# A helical minibinder against a Pseudomonas DUF1493 protein

An arginine sits between a glutamate and a lysine in a loop of the target, a DUF1493 domain-containing protein from Pseudomonas. With that lysine, it forms a positive patch in an otherwise largely acidic site. A 73-residue minibinder meets this surface with its N-terminal loop and two helices.

Target sequence: MHLAPGFPDDANMRQLMQLLHEEIGLPERKALHLKTAINLDLDCDGADARHLLLALEEQFELDLADFDSYRYFQPEGFDPHLKRRAKGRGDKLPLTIGMLYQAIKLRRWDTRALESL

Starting binder: MDAEDLKEKLEFLKRKQEEYREKIAQAKAAGADRGEVTELQAELVRVGGSYKRFAKALPKQIERERRERGEEQ

Computed backbone of the complex, before any changes:
Amino acid sequence: MHLAPGFPDDANMRQLMQLLHEEIGLPERKALHLKTAINLDLDCDGADARHLLLALEEQFELDLADFDSYRYFQPEGFDPHLKRRAKGRGDKLPLTIGMLYQAIKLRRWDTRALESL
Amino acid sequence: MDAEDLKEKLEFLKRKQEEYREKIAQAKAAGADRGEVTELQAELVRVGGSYKRFAKALPKQIERERRERGEEQ
């Protein structure tokens, strides 16, 4: 796993990266950035994301009340055929490693603040 | 993700499936209640779905990379 310059080197970041690796498997051959989107760049889907977010909530005591999964993922069981008719393929926002890290530091998800990063 | 990344992901998911199968076997041998075993089985199903998703993507990505290298017939 290669981390781009600028990654924080603290216990929260190390624990977050370990959790991401354990839950979704991080690529070994490519550099990861704080702007790497787990949904768009790493193809994490809604089912895997739900499991990951539960683990995040548990491990970091994170308040996820403001988290809206529809901003980042299609509903589980989404038919890609219907997706093209209902929304364009590129309609979902990036859910980045940097957003996850900052939410951990805040101990809560704040959509407006995190999407402004 | 390129084809090599997809292959790495598939190996990761295969190992995860094996780990869940082992956890299920160990839980049953230890007399775990039905709820605990059912949760592990649900996780195995989720990981299997992810495996199928990436397995479907791999041949498409291989073909795209062949086209990009000019190897198409």

Every complex described here is modelled, and every binding outcome is a prediction rather than a measurement. Each variant is made from the best design so far and compared with it, and mutated positions always belong to the binder.

## 1. M1->I

In the binder's N-terminal loop, M1 rests against target L42. M1->I yields a binder predicted to grip the target less firmly than the starting design. The variant cannot be placed reliably, so a poorer fit for branched isoleucine is only a conjecture.

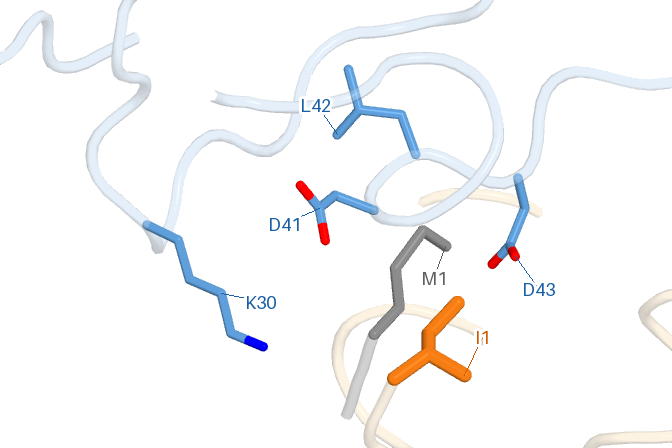
M1->I, with the old side chain in gray, the new in orange, and target K30, D41, L42 and D43 in blue. Here and below, any dashes link polar atoms that lie close in one sampled model; the description keeps to bonds found in a majority of the models.

## 2. D2->L

Next along the loop, D2 forms a salt bridge with target R29. D2->L greatly weakens the predicted association. No dependable pose emerges, but leucine cannot pair with arginine, which may explain the loss.

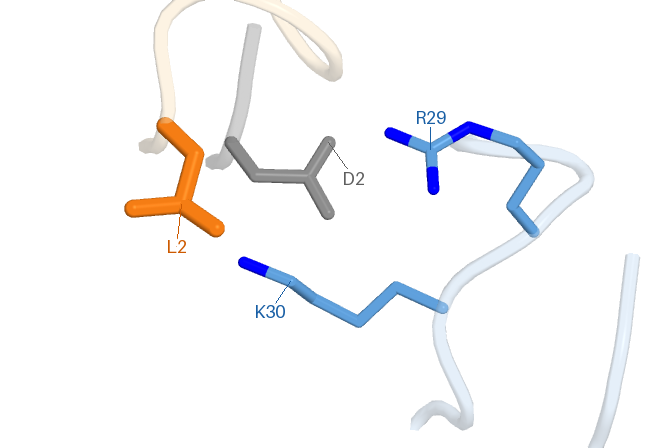
D2->L beside target R29 and K30.

## 3. M1->R and R46->N

M1 touches target L42, while R46, in helix 2, lies against target A47 and H51 and pairs with D48. Under M1->R and R46->N, the computed affinity falls steeply. The new contacts are uncertain, and the cost cannot be divided between the mutations.

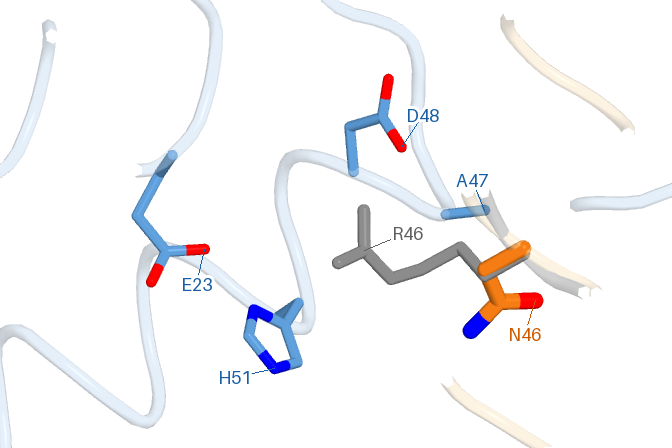
R46->N laid onto the earlier design's pose, with target E23, A47, D48 and H51.

## 4. E39->R

E39, in helix 2, has no lasting contact with the target. Once E39->R is introduced, the design is predicted to bind more tightly, and the mutation is carried forward. Arginine finds no steady partner either, so contacts do not explain the gain. A more positive binder may simply suit this acidic site.

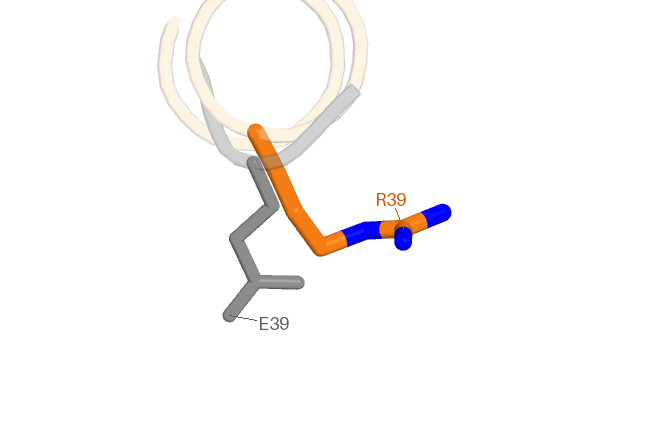
E39->R, with no target residue near enough to draw.

## 5. F12->I

F12, in helix 1, lies across target E23, I24 and G25. The predicted effect of F12->I on binding is strongly unfavorable. The resulting pose is uncertain. Since isoleucine is also hydrophobic, the size or flatness of the ring probably matters.

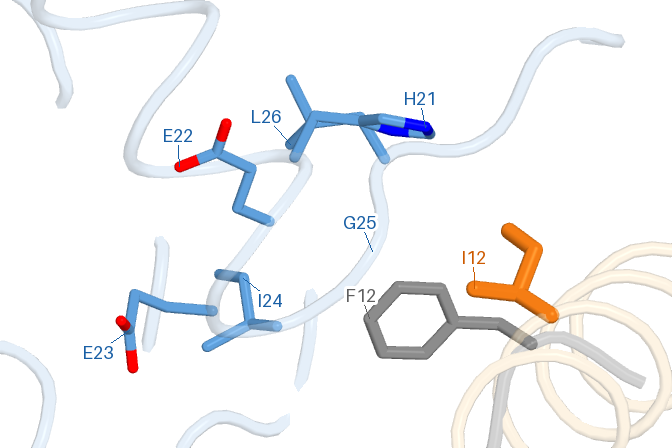
F12->I with the target segment from H21 to L26.

## 6. L6->K and R53->K

L6, in helix 1, has no steady partner. R53, in helix 2, hydrogen-bonds to the backbone of target D43 and pairs with D48, but lies near the target's positive R89. Together, L6->K and R53->K increase the predicted affinity, and both are kept.

K6 forms a salt bridge with target D43. K53 retains the backbone bond, pairs with target D45 instead, and no longer crowds R89. Binder M1 gains a backbone hydrogen bond to target D41, and binder D2 and D5 regain bridges to R29. Better charge matching is a likely cause, though neither mutation is isolated.

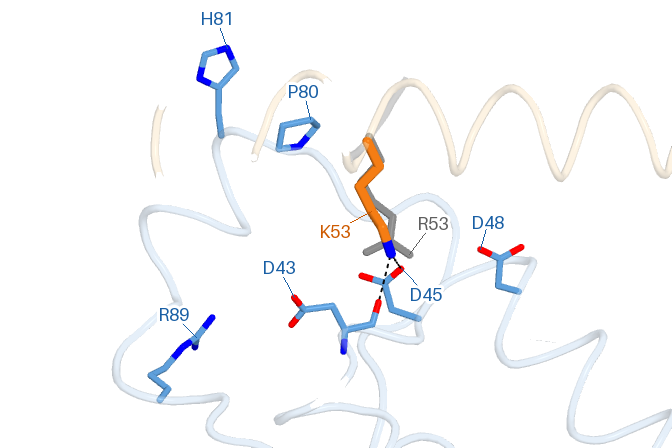
R53->K among target D43, D45, D48 and R89.

## 7. D33->S

D33 lies in a binder loop, without sustained target contact. D33->S yields a binder expected to grip about as firmly as the best design so far, and is not retained. Serine likewise engages nothing, consistent with a position outside the interface.

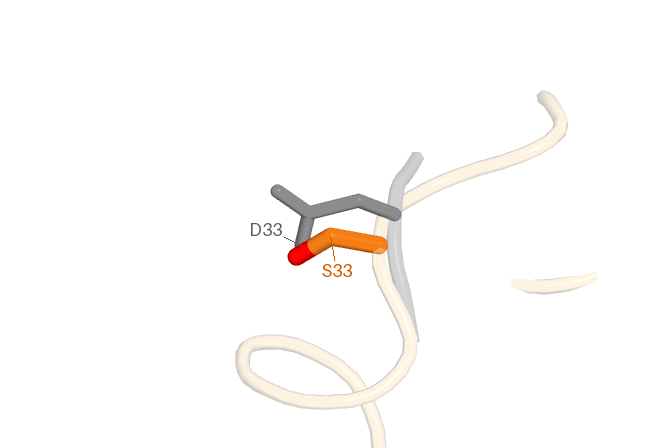
D33->S, with no target residue within drawing range.

## 8. M1->L and K16->E

M1 now touches target L42 and D43 and shares a backbone hydrogen bond with D41. K16, in helix 1, bonds to the backbone of target E22. Relative to the best design so far, M1->L with K16->E greatly weakens the modelled association. No reliable pose results. A glutamate side chain cannot donate lysine's hydrogen bond, but either mutation could be responsible.

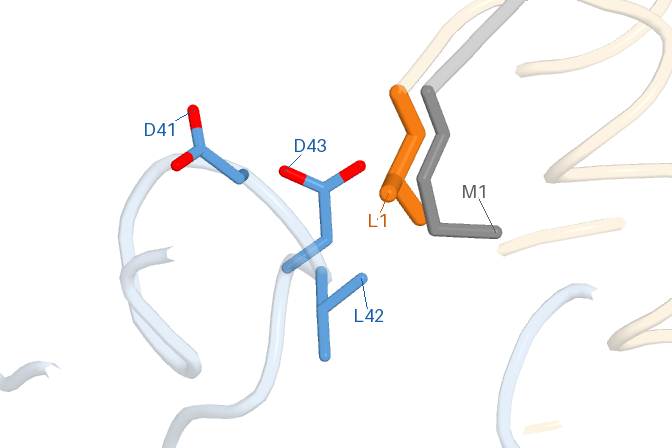
M1->L laid onto the earlier design's pose, with target D41, L42 and D43.

## 9. K6->E

K6 pairs with target D43. Under K6->E, the predicted affinity drops sharply. Glutamate puts a negative charge beside that aspartate, while binder M1 loses its bond to target D41 and binder F12 its contact with E23. Repulsion in place of attraction is the likely cause.

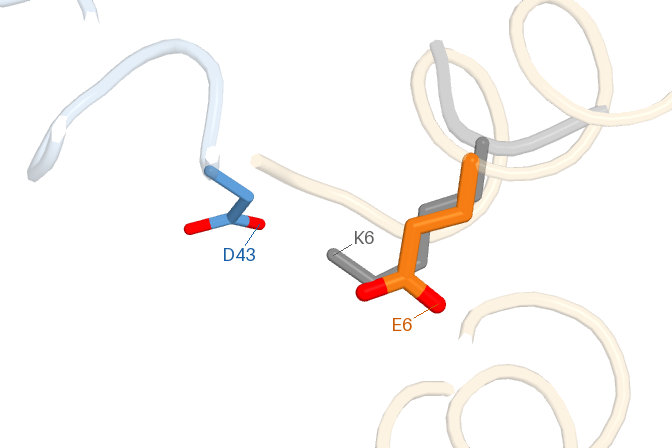
K6->E beside target D43.

## 10. E8->T

E8, in helix 1, hydrogen-bonds to the backbone of target E28. With E8->T, predicted binding is neither appreciably tighter nor weaker, and E8 stays. Threonine makes no lasting contact, and the bond from binder M1 to target D41 also disappears, suggesting that both bonds are dispensable.

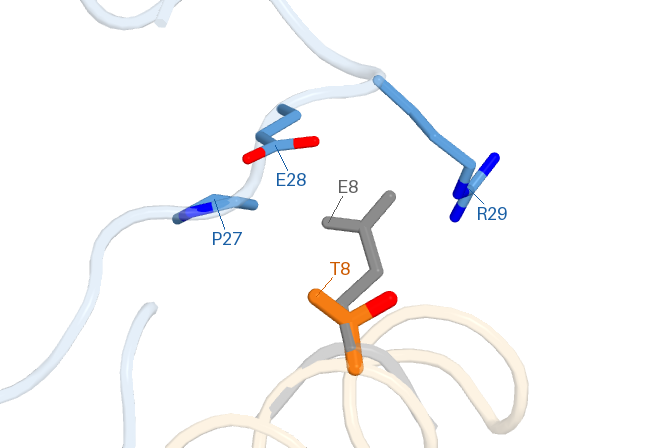
E8->T with target P27, E28 and R29.

## 11. E4->Q and E8->D

In helix 1, E4 leans on target R29 and E8 reaches the backbone of target E28. The computed effect of E4->Q with E8->D is roughly neutral, and neither is kept. Q4 still touches target R29, while D8 trades the backbone bond for a salt bridge to that arginine, perhaps an even exchange.

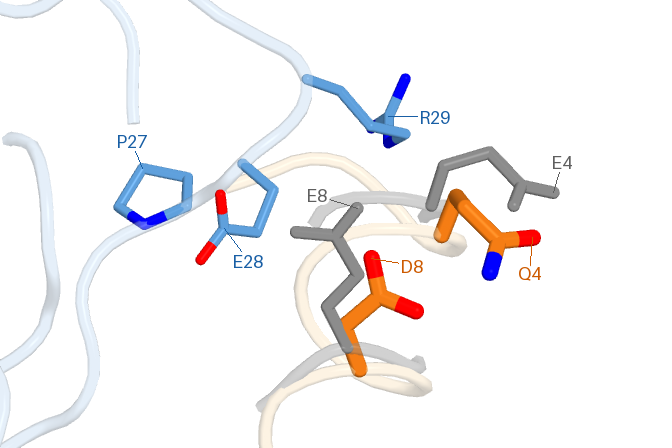
E4->Q and E8->D with target P27, E28 and R29.

## 12. F12->N

The F12 ring covers target E23, I24 and G25. F12->N greatly decreases the binder's predicted affinity. Asparagine holds no steady contact, and a new bridge from binder R46 to target E23 does not compensate. The small polar side chain probably cannot replace the ring's packing surface.

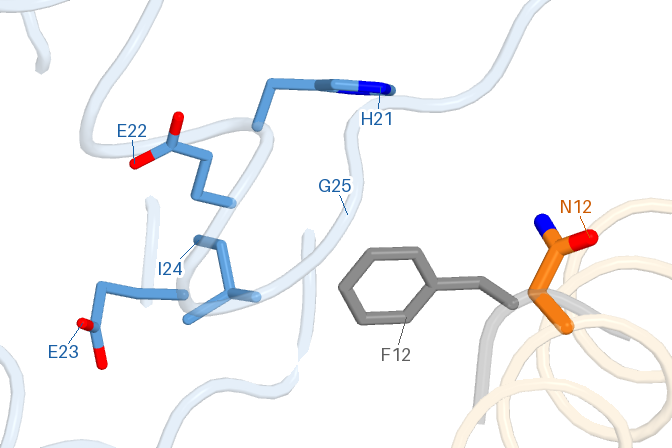
F12->N with the target segment from H21 to G25.

## 13. E43->N

E43, in helix 2, both presses against target H51 and hydrogen-bonds to it. E43->N yields a binder predicted to grip more firmly, which becomes the best design so far. Asparagine keeps the hydrogen bond without the packing. The benefit may come from shedding a negative charge near an acidic surface while preserving that bond.

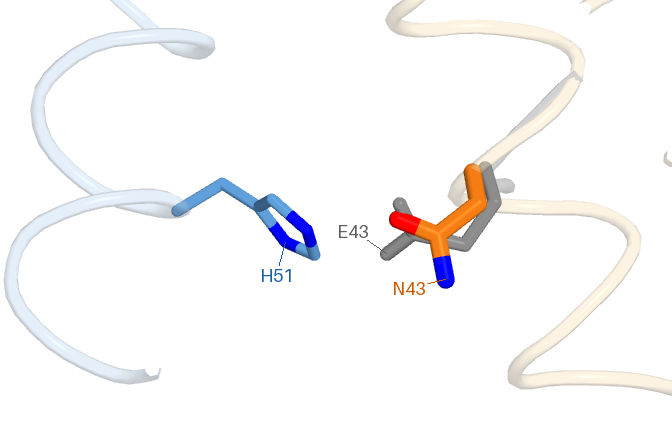
E43->N beside target H51.

## 14. D5->K

D5, in helix 1, forms salt bridges with target R29 and K30 and rests against the latter. D5->K weakens the predicted association. The binder adopts a different pose, in which K5 has no stable partner, plausibly because the positive patch no longer attracts this position.

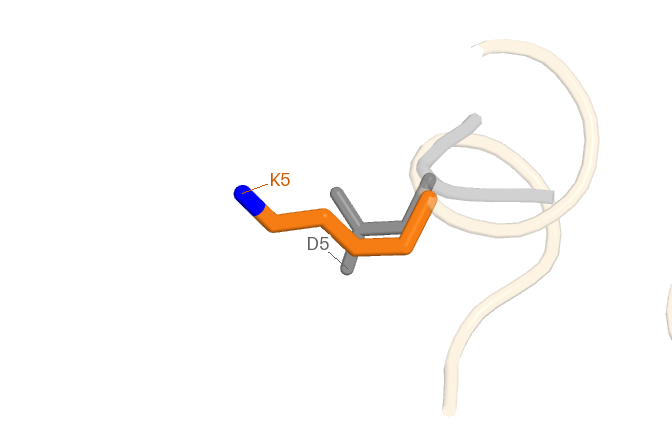
D5->K, with the earlier binder laid onto the variant's pose and no target residue near enough to draw.

## 15. F12->Y

F12 sits over target E23, I24 and G25. Under F12->Y, the modelled affinity moves downward, though less than with isoleucine or asparagine. Tyrosine still covers target I24 and G25 and hydrogen-bonds to the backbone of E22 and E23. The ring seems to preserve part of the fit, but the new bonds may not repay the cost of taking a hydroxyl out of water.

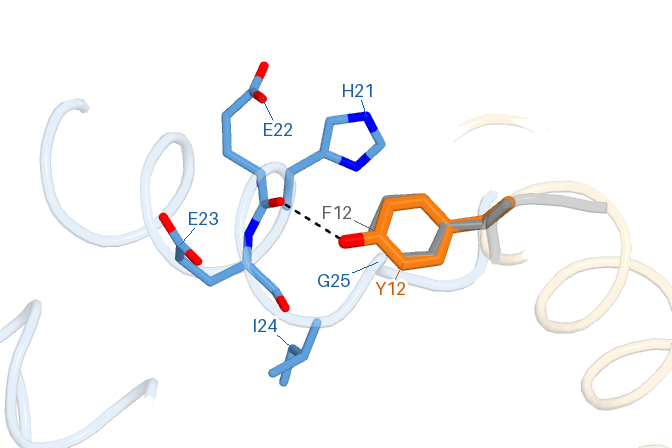
F12->Y with the target segment from H21 to G25.

## 16. E8->K and R46->K

E8 contacts target R29 and the backbone of E28. R46 lies against target A47, D48 and H51, pairing with D48 and hydrogen-bonding to H51. Once E8->K and R46->K are introduced, the design is predicted to be a much weaker binder. Its pose is unresolved. Repulsion between K8 and target R29, loss of R46's broad guanidinium group, or both could contribute.

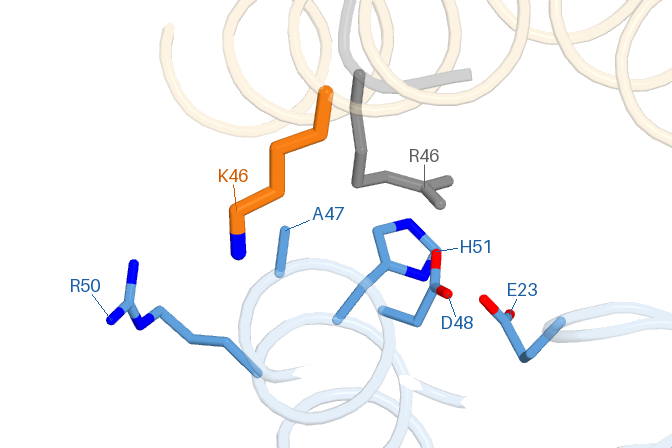
R46->K with target E23, A47, D48, R50 and H51.

## 17. N43->T

Binder N43 hydrogen-bonds to target H51. The prediction for N43->T is unfavorable. Threonine makes no persistent contact, perhaps because it is too short to reach the histidine. Target E23 also changes partners, losing binder F12 and gaining K16 and R46.

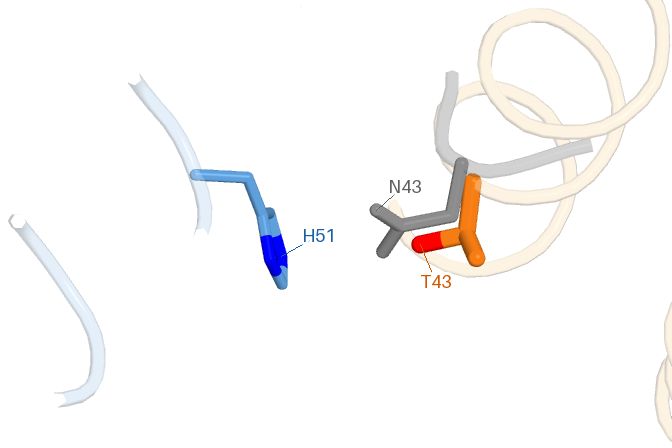
N43->T beside target H51.

## 18. R46->K and F54->Y

In helix 2, R46 engages target A47, D48 and H51, and F54 rests on target D43. R46->K with F54->Y sharply decreases the expected affinity. No trustworthy pose is available to explain why. Every variant that replaces R46 fares much worse, but each carries another mutation too.

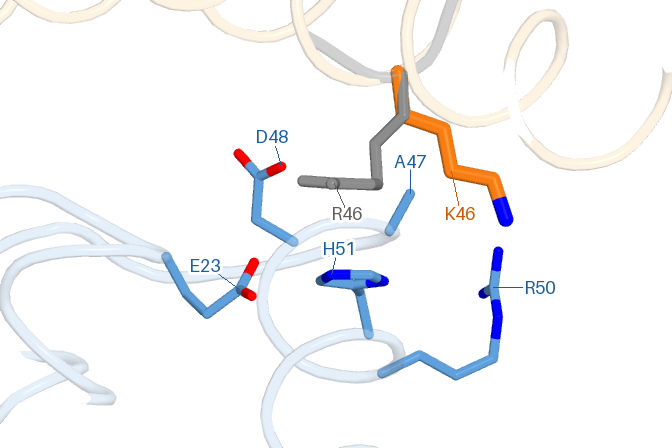
R46->K laid onto the earlier design's pose, with target E23, A47, D48, R50 and H51.

## 19. D5->Q

D5 bridges target R29 and K30. D5->Q yields a binder predicted to grip far less firmly than the best design so far. The pose shifts, leaving glutamine without a steady contact. Since both neutral and positive replacements lose ground, the negative charge itself appears important, although the contacts do not explain why glutamine fares worse than lysine.

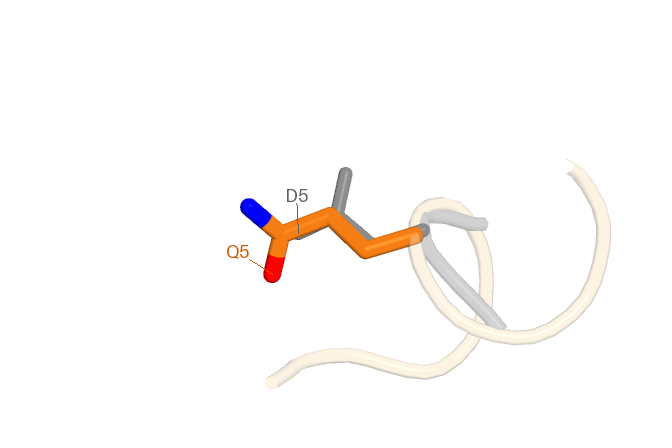
D5->Q, with the earlier binder laid onto the variant's pose and no target residue within drawing range.

## The resulting design and the target's preferences

The best design overall is variant 13, which carries L6->K, E39->R, E43->N and R53->K. It is predicted to bind far better than the start, and its interface is modelled with confidence.

Final binder: MDAEDKKEKLEFLKRKQEEYREKIAQAKAAGADRGEVTRLQANLVRVGGSYKKFAKALPKQIERERRERGEEQ

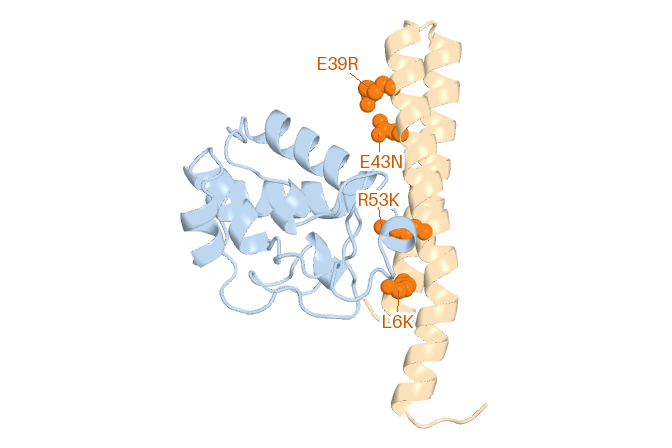
The final complex, with the target pale blue, the binder pale orange, and side chains that differ from the start as orange spheres.

Near the binder's N-terminus, the predictions favor methionine at position 1, against target L42, and aspartates at 2 and 5, facing target R29 and K30. Further along helix 1, they favor lysine at 6, opposite target D43, and phenylalanine at 12, over target E23 to G25. Binder positions 4, 8 and 33 tolerate some polar substitutions.

In helix 2, they favor arginine over glutamate at 39 and asparagine at 43, within reach of target H51. Binder R46 and K53 meet target D48 and D45 respectively, although support for both comes only from paired mutations.

The predictions argue against removing the acids at binder positions 2 and 5, placing an acid at 6, shortening the side chain at 43 to threonine, or replacing the phenylalanine at 12, even with tyrosine.